User: The target is the probable ribonuclease FitB: MYLLDTNIISELKKLDSGKIHPQVQRWAYSINLMQTKVSVVSITEIRTGILSLARKDQAQAASLDNWFTNRLLPAYRTRTLSVDTEVALICAQLHIPAKRPINDAYIAATAIAHNLTLVTRNVRDFQGLPLMLENPFE
The starting antibody Fv, with each chain numbered sequentially: VH: QVQLVQSGAEVKKPGSSVKVSCKASGYTLSDYIMHWVRQAPGQGLEWMGIIDLEEDYTYYNQRFKGRVTITADESTSTAYMELSSLRSEDTAVYYCARQDDDDGAFDYWGQGTLVTVSS VL: DIVMTQTPLSLSVTPGQPASISCRSSQSLVNLFGSINLHWYLQKPGQSPQLLIYKVSNRASGVPDRFSGSGSGTDFTLKISRVEAEDVGVYYCMQINYGLVTFGQGTKLEIK

Modelled complex:
């Protein structure tokens, strides 16, 4: 089972246009996308990006917000994983011996807590952690 | 406005190569994925491959077994498709087509380039 | 790869009569977000293909309202409510998903 990092969710949005990277598309059809999960942290990251874009390009931000509200959130309504106490305790461990970017730590901790393979373009950011990693761009 | 203008018809011998050009105007070449599609006489459309300049990626239909190479030159706003080891079955009209960023359909097509492979 | 099958392969229609073209995919084209990248093209004699319908049911700019598309899952239909002489050509469905891009075999529309 898979937990999708923010950059994978962003690439999967391109399924709507068919502009998705061909290797990611083949990977996506090789698995059951309806059973993939996301972290609430990724929901925050995507929403933050849309709000930041709205300060520069309102039309593009409105288009992305429509997808976010009417497509992404409904698709993951029962498959968005929260940060509970177990995830928080695992996340704390991931900052020892060296502190990591906080959002990456929470996403990794979510994958560890739920025994999920973390799917990401940036496998390097998670190397050495006790979790399975997969990069569908390869 | 948006326009894709392809190079002229070519007559080639079996075993040789052909390189078809597709000059884009009215938009920035690297902002859109370019597809190549061919059509043998009296036959349907056959997808050949893509170039995505933004992601620095090409991908080819495996039916061509490495005979296709797609490239682009942003400075001249021109995409290229090269087909090697030509056979008589490669006689076709070759099209470039731009993939729209929002709906993903091929919204603009080149006029087509006839490549005739004969001995 | 996703196989796209069109029926009929040839269609001869009296002007003013309706026409219907079927396109079937070997697997569902509904993506994770509920969208379907199924498009229809018309290739008139001697011309490049031109976009008719995008994403199942949306008419491209300048396409008359006598053209309509419908369907979901694996079964899709292009309808022409009243065929005109200018509608002659070959109609293709196309999907962009698994295996990247595949076209149906084409349906040749002729006037009786």
């Amino acid at each position: 089972m898979y937990l999708l990092d923010t950059n994978i969710i962003s690439e999967l949005k391109k399924l709507d246009s068919g502009k998705i990277h061909p290797q990611v598309q083949r990977w996506a059809y090789s698995i059951n996308l309806m059973q993939t999960k996301v972290s609430v942290v990724s929901i925050t990251e995507i929403r933050t990006g849309i709000l930041s874009l709205a300060r520069k390009d309102q039309a593009q931000a409105a288009s992305l917000d429509n997808w976010f509200t009417n497509r992404l959130l409904p698709a993951y309504r029962t498959r968005t994983l929260s940060v509970d106490t177990e995830v928080a305790l695992i996340c704390a461990q991931l900052h020892i011996p060296a502190k990591r970017p906080i959002n990456d730590a929470y996403i990794a901790a979510t994958a560890i807590a739920h025994n999920l393979t973390l799917v990401t373009r940036n496998v390097r950011d998670f190397q050495g952690l006790p979790l399975m990693l997969e990069n569908p761009f390869e | 406005q948006v326009q894709l203008v392809q190079s002229g018809a070519e007559v080639k011998k079996p075993g040789s190569s052909v390189k078809v050009s597709c000059k884009a105007s009215g938009y920035t070449l690297s902002d859109y994925i370019m597809h190549w599609v061919r059509q043998a006489p009296g036959q349907g459309l056959e997808w050949m491959g893509i170039i995505d300049l933004e992601e620095d990626y090409t991908y080819y239909n495996q039916r061509f077994k490495g005979r296709v190479t797609i490239t682009a030159d942003e400075s001249t706003s021109t995409a290229y498709m090269e087909l090697s080891s030509l056979r008589s079955e490669d006689t076709a009209v070759y099209y470039c087509a731009r993939q729209d960023d929002d709906d993903g359909a091929f919204d603009y097509w080149g006029q087509g380039t006839l490549v005739t492979v004969s001995s | 790869d996703i196989v796209m099958t069109q029926t009929p392969l040839s269609l001869s229609v009296t002007p003013g009569q309706p026409a219907s073209i079927s396109c079937r995919s070997s697997q569902s084209l509904v993506n994770l977000f509920g969208s379907i990248n199924l498009h229809w093209y018309l290739q008139k004699p001697g011309q490049s293909p031109q976009l008719l319908i995008y994403k199942v049911s949306n008419r491209a700019s300048g396409v008359p309202d006598r053209f309509s598309g419908s369907g979901s899952g694996t079964d899709f239909t292009l309808k022409i409510s009243r065929v005109e002489a200018e509608d002659v050509g070959v109609y293709y469905c196309m999907q962009i998903n698994y295996g990247l891009v595949t076209f149906g075999q084409g349906t040749k529309l002729e006037i009786k």

Model: Every structure and outcome here comes from computational prediction, with nothing measured in a lab.

User: The first trial is VL K55→T with VL N97→V. Good or bad for binding?

Model: Bad, by prediction. VL K55 hydrogen-bonds to the backbone of target D16, and VL N97 to target Q25 and Y29. Threonine has less reach and valine's side chain cannot hydrogen-bond, which may matter, but the variant cannot be placed reliably on the target.

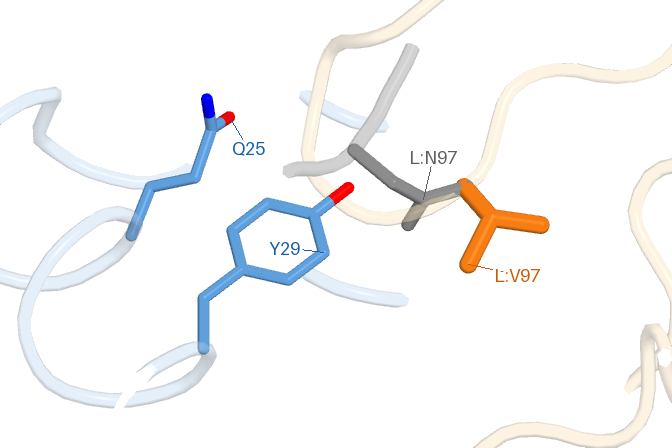
VL N97→V near target Q25 and Y29, with the old side chain gray, the new one orange and target residues blue. Dashes in these pictures mark polar contacts in a single prediction; the text follows the consensus of the predictions, so the two can differ.

User: Tell me whether VH I33→M with VH D103→Y binds better or worse than the parent sequence.

Model: Far worse, as modelled. VH I33 rests against target K19, while VH D103 only grazes target S17. A flexible methionine or bulky tyrosine might disturb the fit there, though no dependable structure emerges to show it.

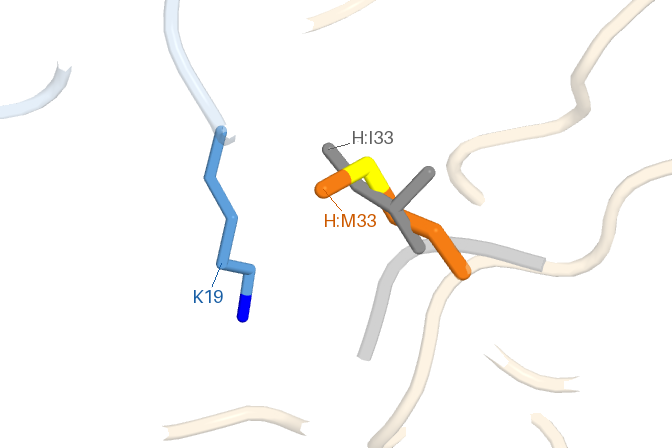
VH I33→M beside target K19.

User: I'm worried VH E55→F with VL G34→I might wreck binding. Should I be?

Model: Yes, binding is predicted to worsen greatly. Phenylalanine cannot keep VH E55's salt bridge to target R121. VL G34 just brushes target R71, and isoleucine may crowd or strain that part of CDR-L1. The new contacts are uncertain.

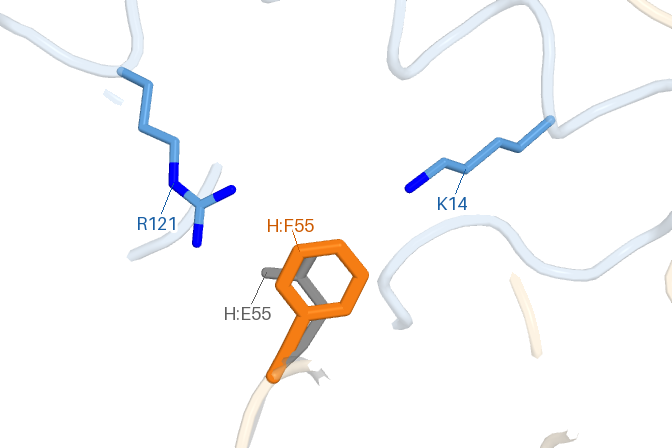
VH E55→F, overlaid on the parent sequence's pose, with target K14 and R121.

User: Does VL F33→L with VL K55→R tend to improve or spoil binding?

Model: It is expected to spoil it. VL F33 lies against target L12, K13, D16, W67, R71, L72 and A75. The smaller leucine keeps the backbone hydrogen bond to target R71 but packs only against L15 and D16. Arginine loses VL K55's bond to the target D16 backbone. Either loss could contribute.

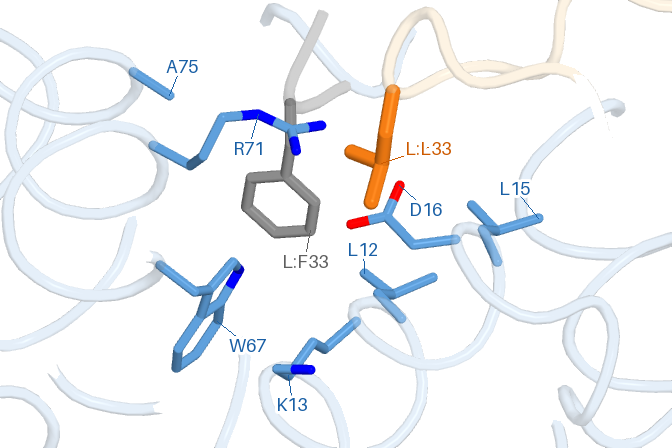
VL F33→L among target L12, L15, D16, W67 and R71.

User: Good or bad for binding: VL L32→Y with VL G34→P?

Model: Very bad, the prediction says. VL L32 nestles against target L33 and Y76, and VL G34 skims target R71. Tyrosine adds bulk and proline restricts the backbone, so the loop may no longer fit, but the variant's placement is too uncertain to tell.

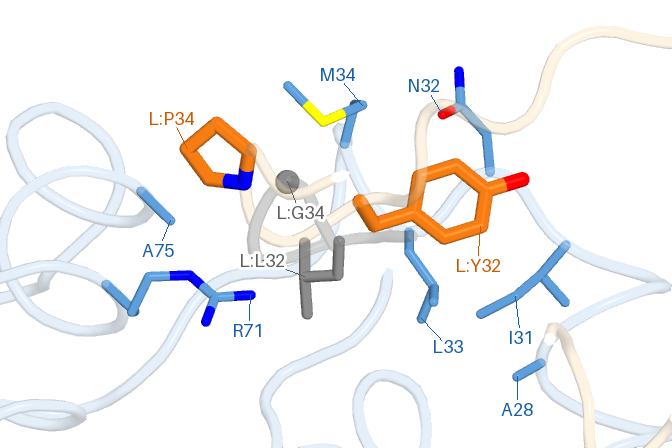
VL L32→Y and VL G34→P near target I31, N32, L33 and R71.

User: Does VL F33→L with VL N37→Y leave binding better or worse?

Model: Much worse, by prediction. The pair removes VL F33's broadly packed ring and puts a large ring where VL N37 hydrogen-bonds to the target L15 backbone. Without a trustworthy pose, the cause stays open.

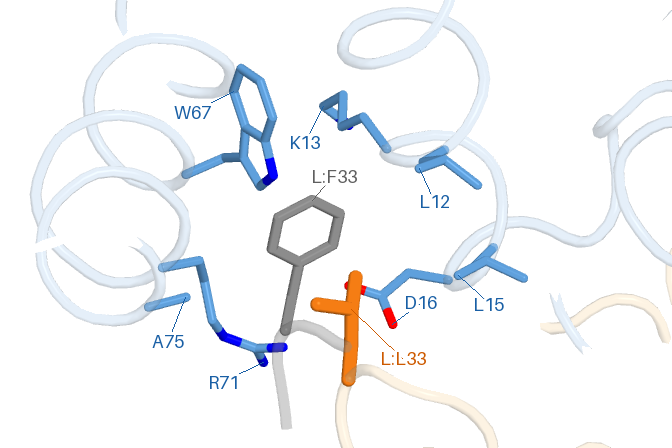
VL F33→L with target L12, K13, D16, W67 and A75.

User: Should I worry about VH E55→D with VL N37→S?

Model: Yes, predicted binding falls sharply. Both substitutions preserve polarity but shorten the side chain, possibly leaving VH D55 short of target R121 and VL S37 short of the target L15 backbone. No reliable complex confirms this.

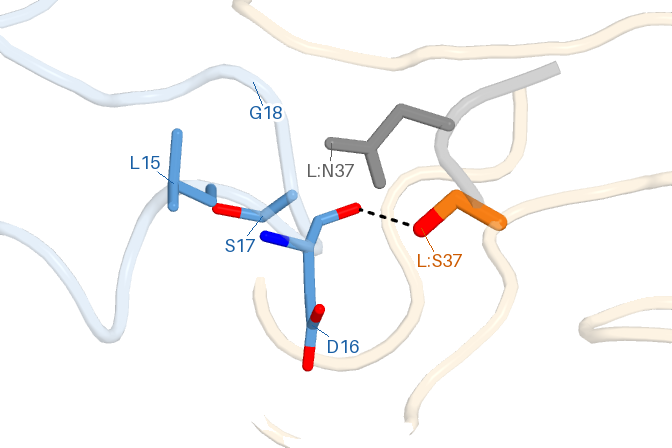
VL N37→S beside target L15, D16, S17 and G18.

User: Would VH D100→N with VL Y98→N improve or spoil binding?

Model: It is predicted to improve it, and this becomes the parent sequence. VH N100 still barely reaches target K19, and VL N98 still leans on target Y29, so their own contacts explain little. Elsewhere, VL S28's backbone gains a hydrogen bond to target Y29 and VL L32 gains packing against target L15 and N32, while VH Q99 and VL N31 lose contacts. CDR-L1 may be settling into a better position.

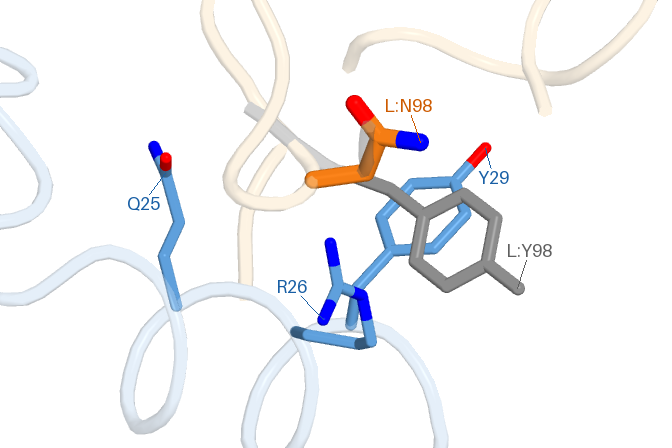
VL Y98→N near target Q25, R26 and Y29.

User: Good or bad for binding: VL I96→A with VL N97→S?

Model: Good, as computed, and both carry forward. VL A96 keeps isoleucine's backbone hydrogen bond to target Q25, and VL S97's backbone adds another where asparagine only grazes target Q25 and Y29. Smaller side chains plausibly let CDR-L3 approach this helix more closely.

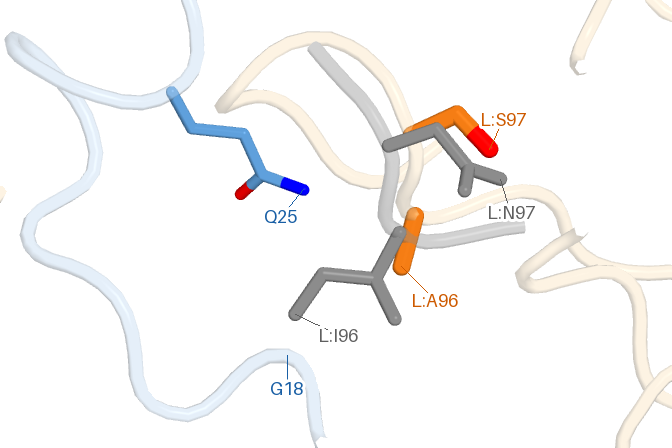
VL I96→A and VL N97→S with target G18 and Q25.

User: Tell me whether VH D52→N with VL N37→L binds better or worse than the parent sequence.

Model: Better, by prediction, so both are kept. VH position 52 has no stable target contact either way. Leucine gives up VL N37's bond to the target L15 backbone and only brushes target L15, D16, G18 and Q25. The benefit may be indirect, since VH E55 gains a salt bridge to target K14.

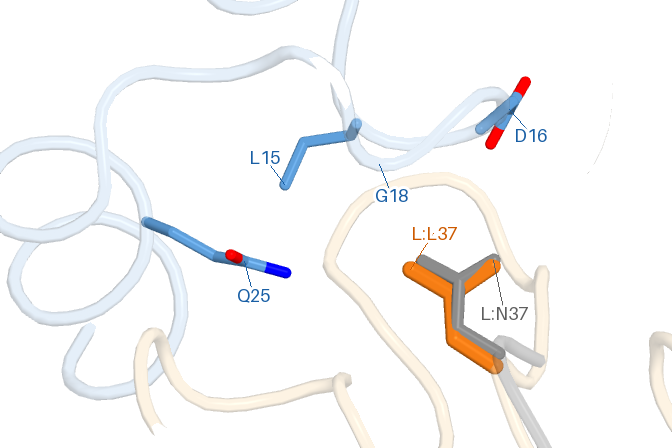
VL N37→L among target L15, D16, G18 and Q25.

User: I'm worried about VL A96→N with VL S97→N. Should I be?

Model: Yes, binding is expected to weaken. VL N96 retains the backbone bond to target Q25, but VL N97 loses it, barely meeting target Q25 and Y29. Despite added packing elsewhere, this fits a preference for small residues here.

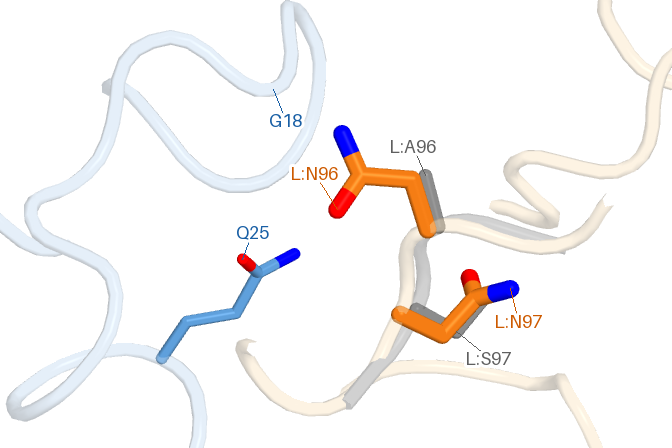
VL A96→N and VL S97→N near target G18 and Q25.

User: Does VH L29→F with VL L37→Y tend to improve or spoil binding?

Model: It spoils predicted binding. VH position 29 makes no lasting target contact with either residue. Tyrosine replaces VL L37's light touches with hydrogen bonds to the backbone of target L15, D16 and G18. However, VH G104 loses its bond to target S17, and VL S35 loses its hold on target D16. The ring may gain contacts at its neighbours' expense.

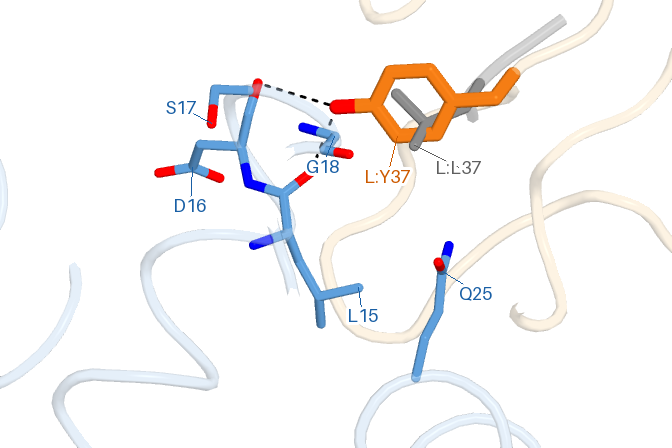
VL L37→Y beside target L15, D16, S17 and G18.

User: Good or bad for binding: VH G104→N with VL G99→A?

Model: Very bad, as modelled. Both glycines hydrogen-bond through their backbones, VH G104 to target S17 and VL G99 to target Q25. Their replacements instead press against target G18 and P22, respectively, and the salt bridge from VH E55 to target K14 disappears. These spots probably leave little room for side chains, though either substitution could dominate.

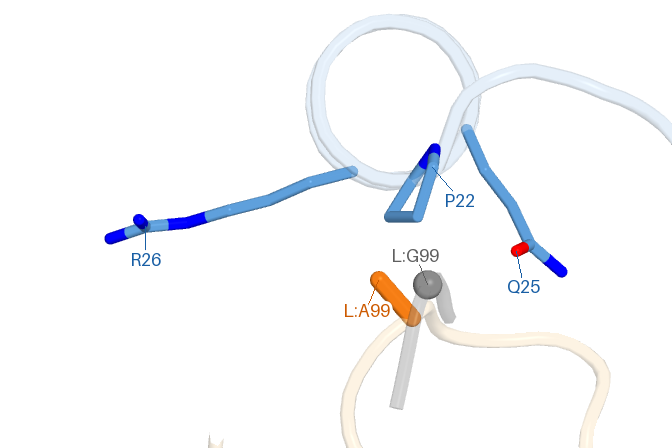
VL G99→A near target P22, Q25 and R26.

User: Is binding better or worse with VL F33→N and VL S97→A?

Model: Neither; predicted binding looks about equal, and the parent sequence stays. VL F33 now packs against just target L12 and L15, whereas asparagine contacts target L15 and hydrogen-bonds to D16. VL A97 loses serine's backbone bond to target Q25. The gains and losses may cancel.

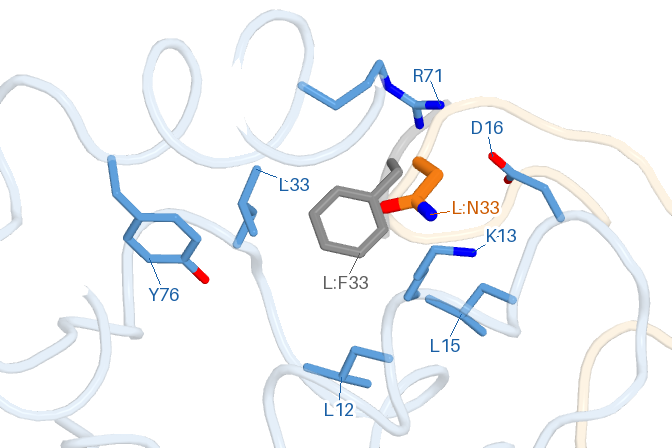
VL F33→N among target L12, L15, D16 and R71.

User: Which design is best overall?

Model: The one carrying VH D52→N and D100→N with VL N37→L, I96→A, N97→S and Y98→N. Its interface is confidently modelled, and it is predicted to bind far better than the start.

Its sequence: VH: QVQLVQSGAEVKKPGSSVKVSCKASGYTLSDYIMHWVRQAPGQGLEWMGIINLEEDYTYYNQRFKGRVTITADESTSTAYMELSSLRSEDTAVYYCARQNDDDGAFDYWGQGTLVTVSS VL: DIVMTQTPLSLSVTPGQPASISCRSSQSLVNLFGSILLHWYLQKPGQSPQLLIYKVSNRASGVPDRFSGSGSGTDFTLKISRVEAEDVGVYYCMQASNGLVTFGQGTKLEIK

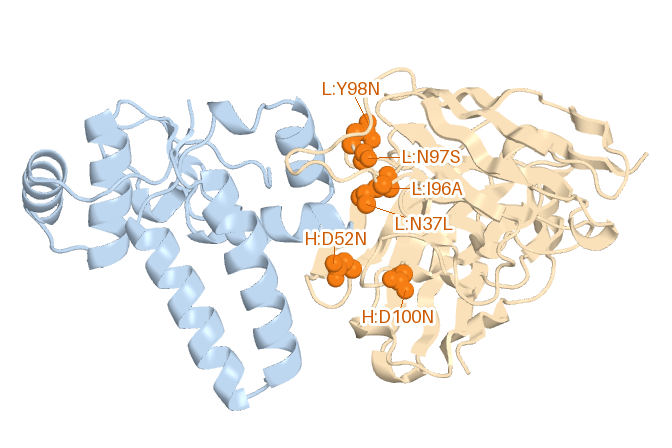
The final complex, with the target pale blue, the binder pale orange and side chains that differ from the start as orange spheres.

User: What does this target want from a binder?

Model: The predictions favor close backbone contact through small residues: VL A96, S97 and G99 at target Q25, and VH G104 at target S17. Around these, hydrophobic or aromatic side chains supply packing, with VL L32 against target L15 and L33, VH I33 against target K19, and VH I50, Y57 and Y59 against target P22. Acidic VH E55 and D101 pair with target K14 and K19. Polar VL S35 and K55 hold target D16, while VL Q27, S28 and N98 meet target Y29.

The predictions favor leucine at VL 37, and VL 33 appears to accept asparagine as well as phenylalanine in the final setting. They argue against tyrosine at VL 37, larger residues at VL 96 and 97, and replacing VH E55, VL K55 or the glycines VH G104, VL G34 and VL G99. Because every trial pairs two substitutions, each preference for a single position remains an inference.